# Side-chain substitutions in a minibinder against an ArnR1-like protein

The target was an ArnR1-like winged helix-turn-helix domain-containing protein from Nitrosocosmicus.

Target sequence: MSGTSSFESDEESERKVRSIILAHLYMQKREKQDKVSFQEIEDIVSSMDQSYLKLDLGKLWNNSNLVKITDSNEFTITDEGMAEEEKRIKENRIID

Starting binder sequence: MKISLSAKQILKLVAKLKKDLDKSKTEKEFKAKIKEIKSKAKKKYDDETVSVIIPYLDFFLDLFRRKLAENN

The two are predicted to dock like this:
Amino acid sequence: MSGTSSFESDEESERKVRSIILAHLYMQKREKQDKVSFQEIEDIVSSMDQSYLKLDLGKLWNNSNLVKITDSNEFTITDEGMAEEEKRIKENRIID
Amino acid sequence: MKISLSAKQILKLVAKLKKDLDKSKTEKEFKAKIKEIKSKAKKKYDDETVSVIIPYLDFFLDLFRRKLAENN
Repeated sequence: MSGTSSFESDEESERKVRSIILAHLYMQKREKQDKVSFQEIEDIVSSMDQSYLKLDLGKLWNNSNLVKITDSNEFTITDEGMAEEEKRIKENRIID
Repeated sequence: MKISLSAKQILKLVAKLKKDLDKSKTEKEFKAKIKEIKSKAKKKYDDETVSVIIPYLDFFLDLFRRKLAENN
């Protein structure tokens, strides 16, 4: 998988998908839902684009400390993930 | 005073926004609509809700750009 314009575009798209999922997990944690099922994440992804249903959702987080996948295939946001999303919320306030 | 949306309500909202945005004919029109949506959302919704909506809008623009490239 040597670098190409296509490869870089796919990586940017995956980064955006991770960002959206992180934001939803943050909101659900604040709604006192600590664990989010694989199906709930698929619903989020399908709301973005049907073509992303084939994305390996487990693989998205393999090298990340922001989100953990439990033995029960549930997604849980870590303290590091909560802090990262809070940082992004502050950055969004500045981008007026 | 600002409205807070649940995760489920945000999913419904962004689906509706995508449908409207996808009616755009040019990238310039799409971006102008995004700017308007961001401005209105910041006035209506709390910061946490806005922070979820914004990444969706950026992603929708990326998808729109890909569709334009495919049609050319």

All structures and binding effects described here were computed, and however reasonable they seem, none was measured.

## Mutant 1: L11->F

L11->F ranked lower than the starting design, which served as the baseline. Leucine in the binder's first helix had rested against the target's H24 and I44. Phenylalanine kept I44 but traded H24 for S47, suggesting that the larger, flat ring fitted this spot less well.

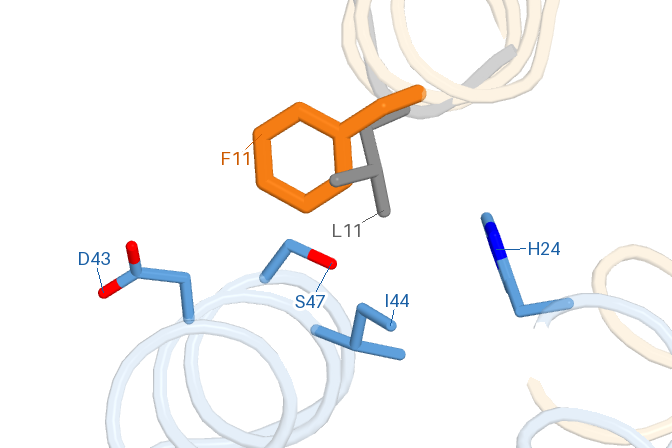
L11->F near target H24, I44 and S47, with the old side chain in gray, the new one in orange and target residues in blue. The close-ups each come from a single predicted structure, whose polar contacts are dashed; the text follows the consensus of the predictions, so the two can differ.

## Mutant 2: L11->F and E48->R

Combining L11->F with E48->R was predicted to diminish binding. F11 again exchanged target H24 for S47. In the binder's third helix, R48 replaced a salt bridge to target R30 with a like-charge approach, but gained a salt bridge to target E86 and a hydrogen bond to target Y26. Since F11 had ranked lower alone, arginine was not necessarily to blame.

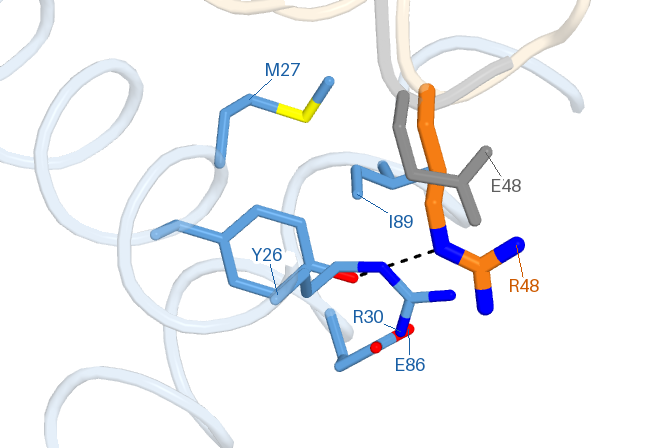
E48->R with target Y26, R30, E86 and I89.

## Mutant 3: L63->V and R66->G

L63->V with R66->G left the ranking essentially unchanged. Valine only grazed target D49, which leucine had lain against, and glycine gave up arginine's hydrogen bonds to target S13 and Y52. This end of the third helix apparently contributed little.

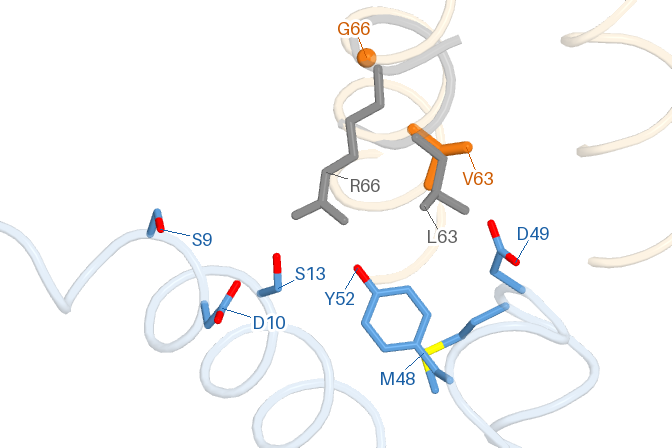
L63->V and R66->G beside target S13, D49 and Y52.

## Mutant 4: Y56->I

Y56->I ranked far lower. From the third helix, tyrosine had contacted target I20, H24 and M48 and hydrogen-bonded to H24. Isoleucine retained I20 and M48 but lost H24, and binder R66 lost its bond to target Y52. The site probably needed the reach of the ring and its hydroxyl.

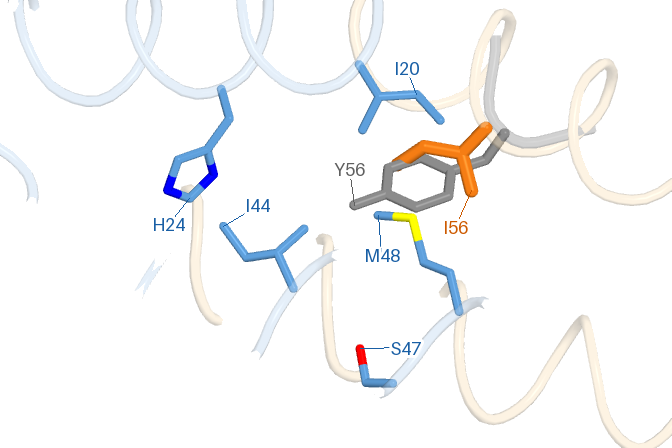
Y56->I among target I20, H24 and M48.

## Mutant 5: A7->G and L11->A

A7->G together with L11->A was predicted to diminish binding sharply. No reliable bound arrangement emerged. Binder A7 had touched target Q28 and made a backbone hydrogen bond to target E31, while L11 had covered target H24 and I44. Trimming both plausibly removed too much packing, and glycine may also have loosened the first helix.

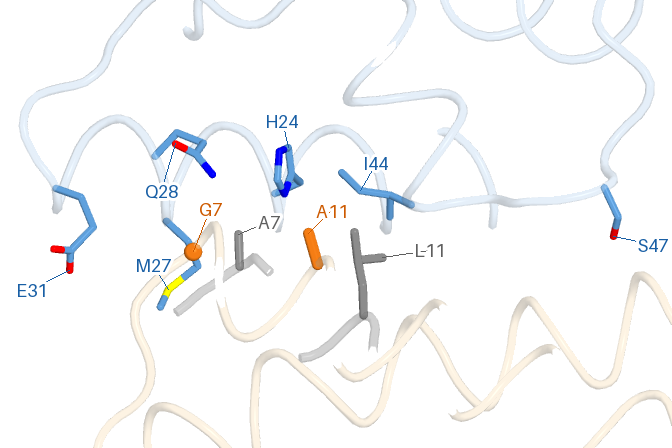
A7->G and L11->A near target H24, Q28, E31 and I44.

## Mutant 6: K42->Y and P55->V

The mutant carrying K42->Y and P55->V ranked about level with the baseline. In the second helix, tyrosine kept lysine's hydrogen bond to the backbone of target N92, but lost the one to I95 and the salt bridge to D96. In the third, valine added target S19 to proline's contact with I20. Gains and losses may have cancelled.

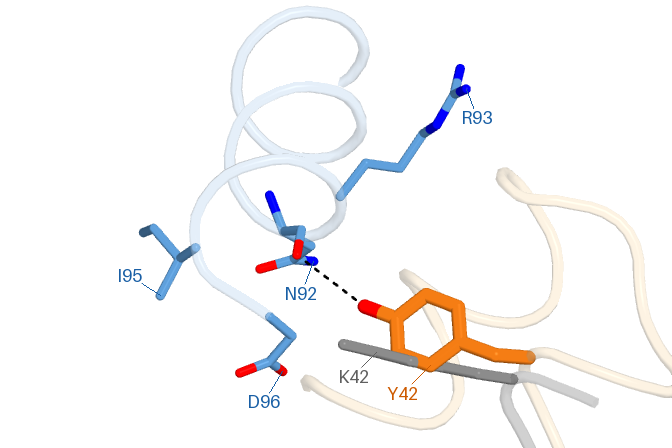
K42->Y beside target N92, I95 and D96.

## Mutant 7: F59->I

F59->I fell far below the baseline, and its placement on the target became uncertain. Phenylalanine, in the third helix, had occupied a largely hydrophobic patch formed by target K16, V17, I20, M48 and Y52. Isoleucine is also hydrophobic, but its branch next to the backbone may have been the wrong shape for this patch.

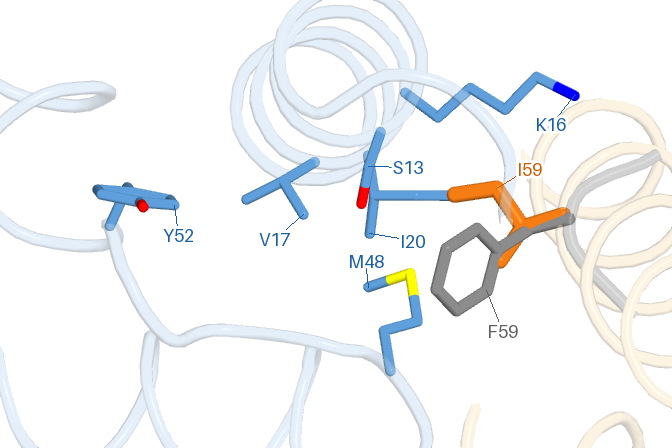
F59->I with target K16, V17, I20, M48 and Y52.

## Mutant 8: K18->N and D62->N

A large predicted loss of binding followed K18->N with D62->N, and the complex could not be modelled with confidence. Binder K18 had only brushed target S47 and M48, whereas D62 had formed a salt bridge with target K16 and a hydrogen bond to S13. Removing that negative charge was a plausible cause, though neither substitution was tested alone.

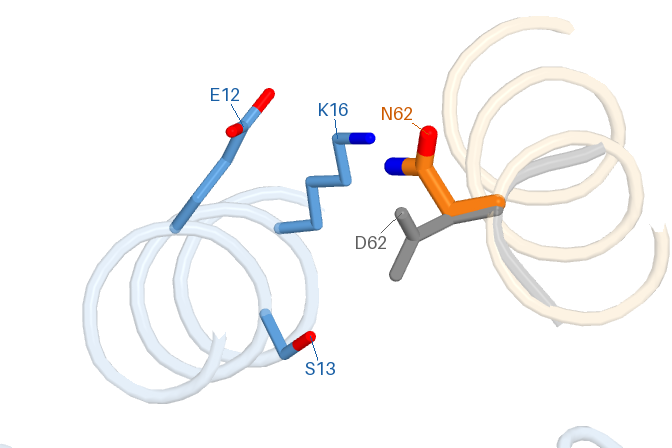
D62->N near target S13 and K16, with the mutant superimposed on the baseline's pose.

## Mutant 9: L5->K

L5->K ranked lower. This binder loop residue had made only glancing contact with target M27 and E31, yet with lysine the binder shifted position. Its first helix gained contacts with target Q28, E40 and S47, while L11 and Y56 both lost target H24. Leucine may have helped position the binder indirectly.

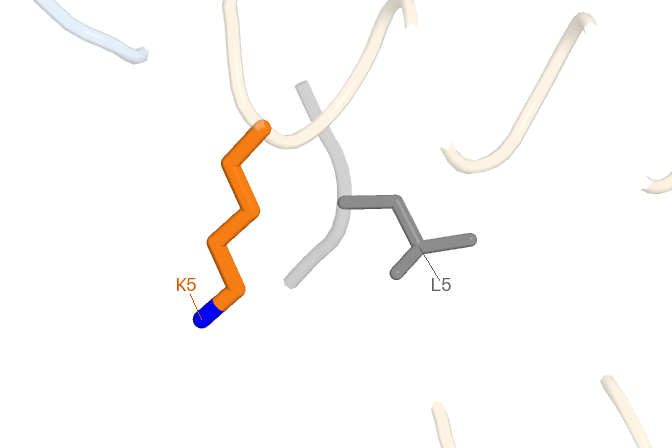
L5->K, with the old binder superimposed on the new pose and no target residue near enough to draw.

## Mutant 10: A7->R and T49->P

With A7->R and T49->P, the design ranked much lower and had no dependable docking position. Arginine may have been too bulky where alanine had met target Q28 and E31. Binder T49 had scarcely touched target M27, but proline could have disturbed the third helix. Either change might have been responsible.

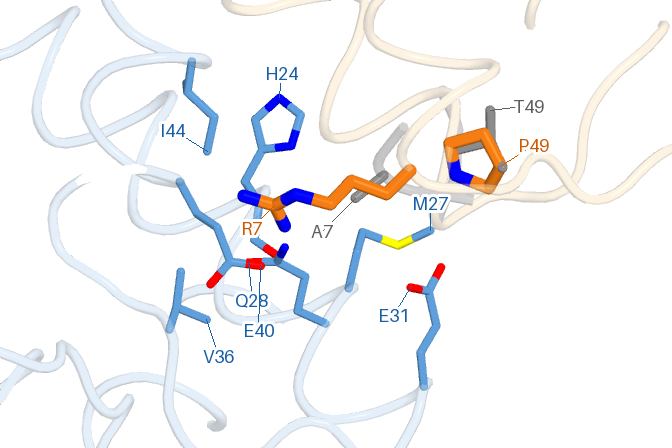
A7->R and T49->P near target M27, Q28 and E31, with the mutant superimposed on the baseline's pose.

## Mutant 11: P55->V and F59->L

P55->V with F59->L was predicted to boost binding, and the pair became the new baseline. Valine added target K16 to the contact with I20, and binder S51 gained a hydrogen bond to target N92. Leucine lost target V17 but held K16, I20, M48 and Y52.

Unlike proline, valine can donate a helical backbone hydrogen bond, and leucine branches farther from the backbone than isoleucine. Both features may have helped, but their shares could not be separated.

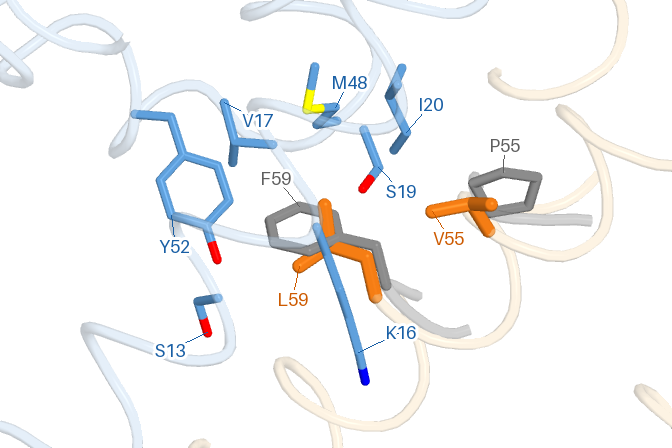
P55->V and F59->L with target K16, I20, M48 and Y52.

## Mutant 12: A7->T and D58->Q

A7->T plus D58->Q ranked below the new baseline. Threonine added a hydrogen bond to target Q28, while position 58, in the third helix, swapped a faint contact with target K16 for one with I95. Binder L11, L59 and F60 lost target H24, K16 and M48, respectively. The lost packing may have outweighed the new bond.

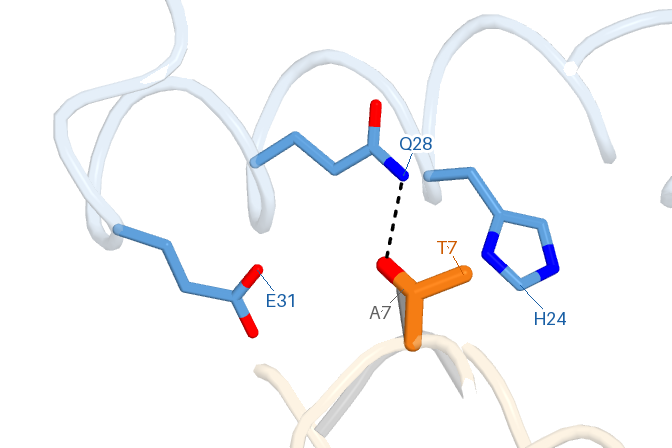
A7->T beside target H24, Q28 and E31.

## Mutant 13: K42->R and E48->K

K42->R with E48->K ranked higher, and both were carried forward. In the baseline, K42 had no longer held a steady target contact. Arginine hydrogen-bonded to the backbone of target N92 and formed a salt bridge with D96. K48 kept glutamate's packing against target Y26 and I89, but placed a positive charge near target R30. The salt bridge to R30 thus appeared dispensable, perhaps offset by arginine's gains.

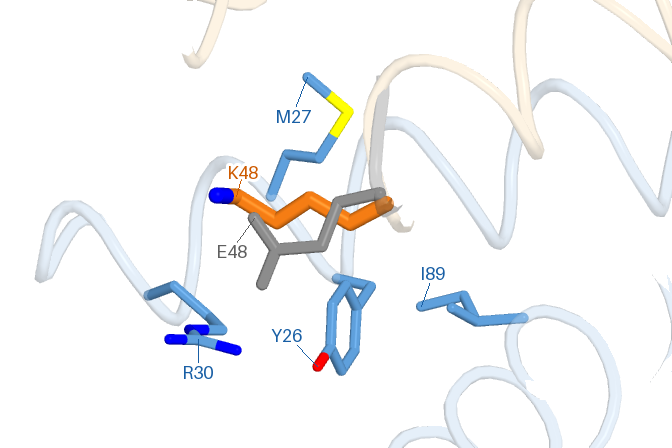
E48->K among target Y26, R30 and I89.

## Mutant 14: L11->W and R66->T

Predicted binding diminished greatly with L11->W and R66->T. Tryptophan left target H24, kept I44 and reached D43 and S47, while binder Y56 lost its hydrogen bonds to target H24 and S47. Threonine abandoned arginine's links to target D10 and S13. The earlier results with F11 and G66 made the bulky ring the likelier cause, without proving it.

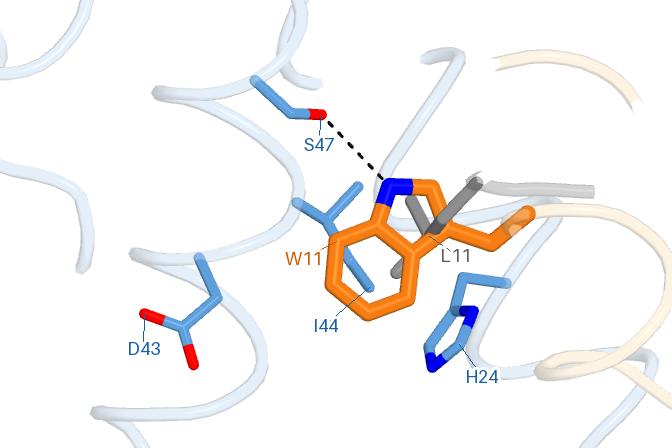
L11->W with target H24, D43, I44 and S47.

## Mutant 15: A15->L

A15->L ranked higher and joined the baseline. Alanine in the first helix had made no lasting contact, whereas leucine reached target S47 and M48. Binder L63 also gained target M48, although a few contacts slipped away, including binder L11 with target H24. The longer side chain probably filled unused space and buried more of the methionine.

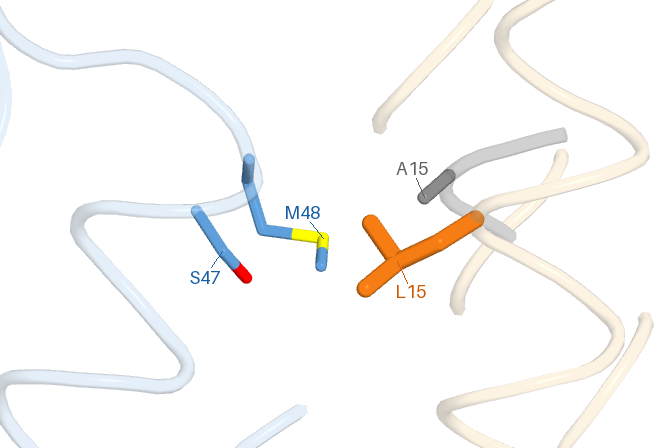
A15->L next to target S47 and M48.

## Mutant 16: F60->I

F60->I made no appreciable difference to predicted binding and was not kept. Both side chains lay against target M48 from the third helix, so an aromatic ring seemed unnecessary there.

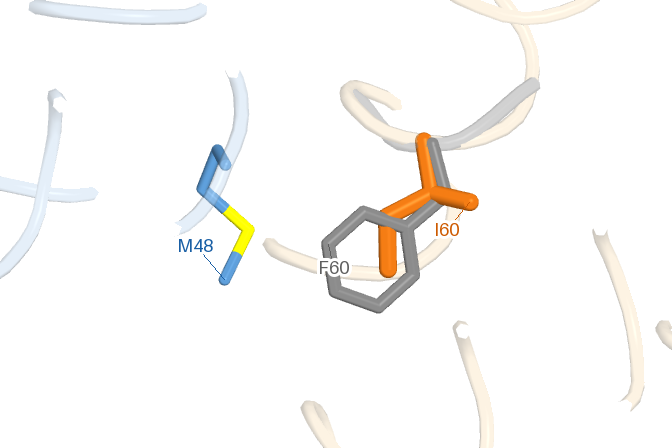
F60->I beside target M48.

## Mutant 17: L59->M

L59->M ranked on a par with the baseline, so leucine stayed. Methionine kept target K16, I20, M48 and Y52 and recovered V17. Its flexible chain apparently suited the patch, but the extra contact brought no clear advantage.

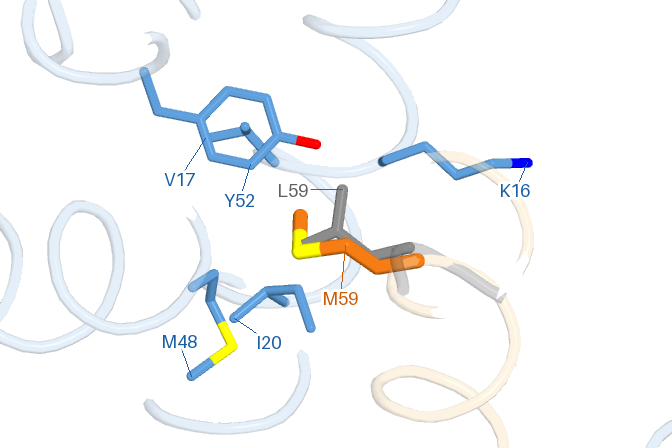
L59->M among target K16, V17, I20, M48 and Y52.

## What the predictions favor

The best design was mutant 15, carrying A15->L, K42->R, E48->K, P55->V and F59->L. It ranked far higher than the starting design, with a confidently predicted interface.

Final binder sequence: MKISLSAKQILKLVLKLKKDLDKSKTEKEFKAKIKEIKSKARKKYDDKTVSVIIVYLDLFLDLFRRKLAENN

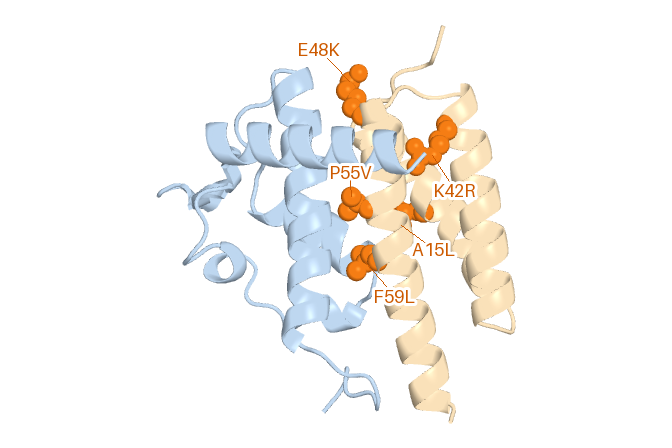
The whole final complex, with the target in pale blue, the binder in pale orange and side chains that differ from the start as orange spheres.

Above all, the predictions favored well-fitted hydrophobic packing around target I20, I44, M48 and Y52. The binder's third helix supplied V55, Y56, L59 and F60, and its first helix supplied L11 and L15. Position 59 accepted leucine or methionine, and position 60 accepted isoleucine. Tyrosine was preferred to isoleucine at 56, although its bond to target H24 was absent from the final model.

Around that core, the predictions favored a small residue at binder position 7 beside target Q28, and leucine at 5. R42, hydrogen-bonded to the backbone of target N92, was favored jointly with K48, which lay along target Y26 and I89. D62 near target K16 seemed worth keeping, while positions 63 and 66 tolerated trimming.

The predictions argued against aromatic rings at binder position 11, isoleucine at 56 or 59, lysine at 5, and shrinking 7 and 11 together. Proline within the third helix at 49 and loss of the charge at 62 remained suspects, since each was tested only alongside another substitution.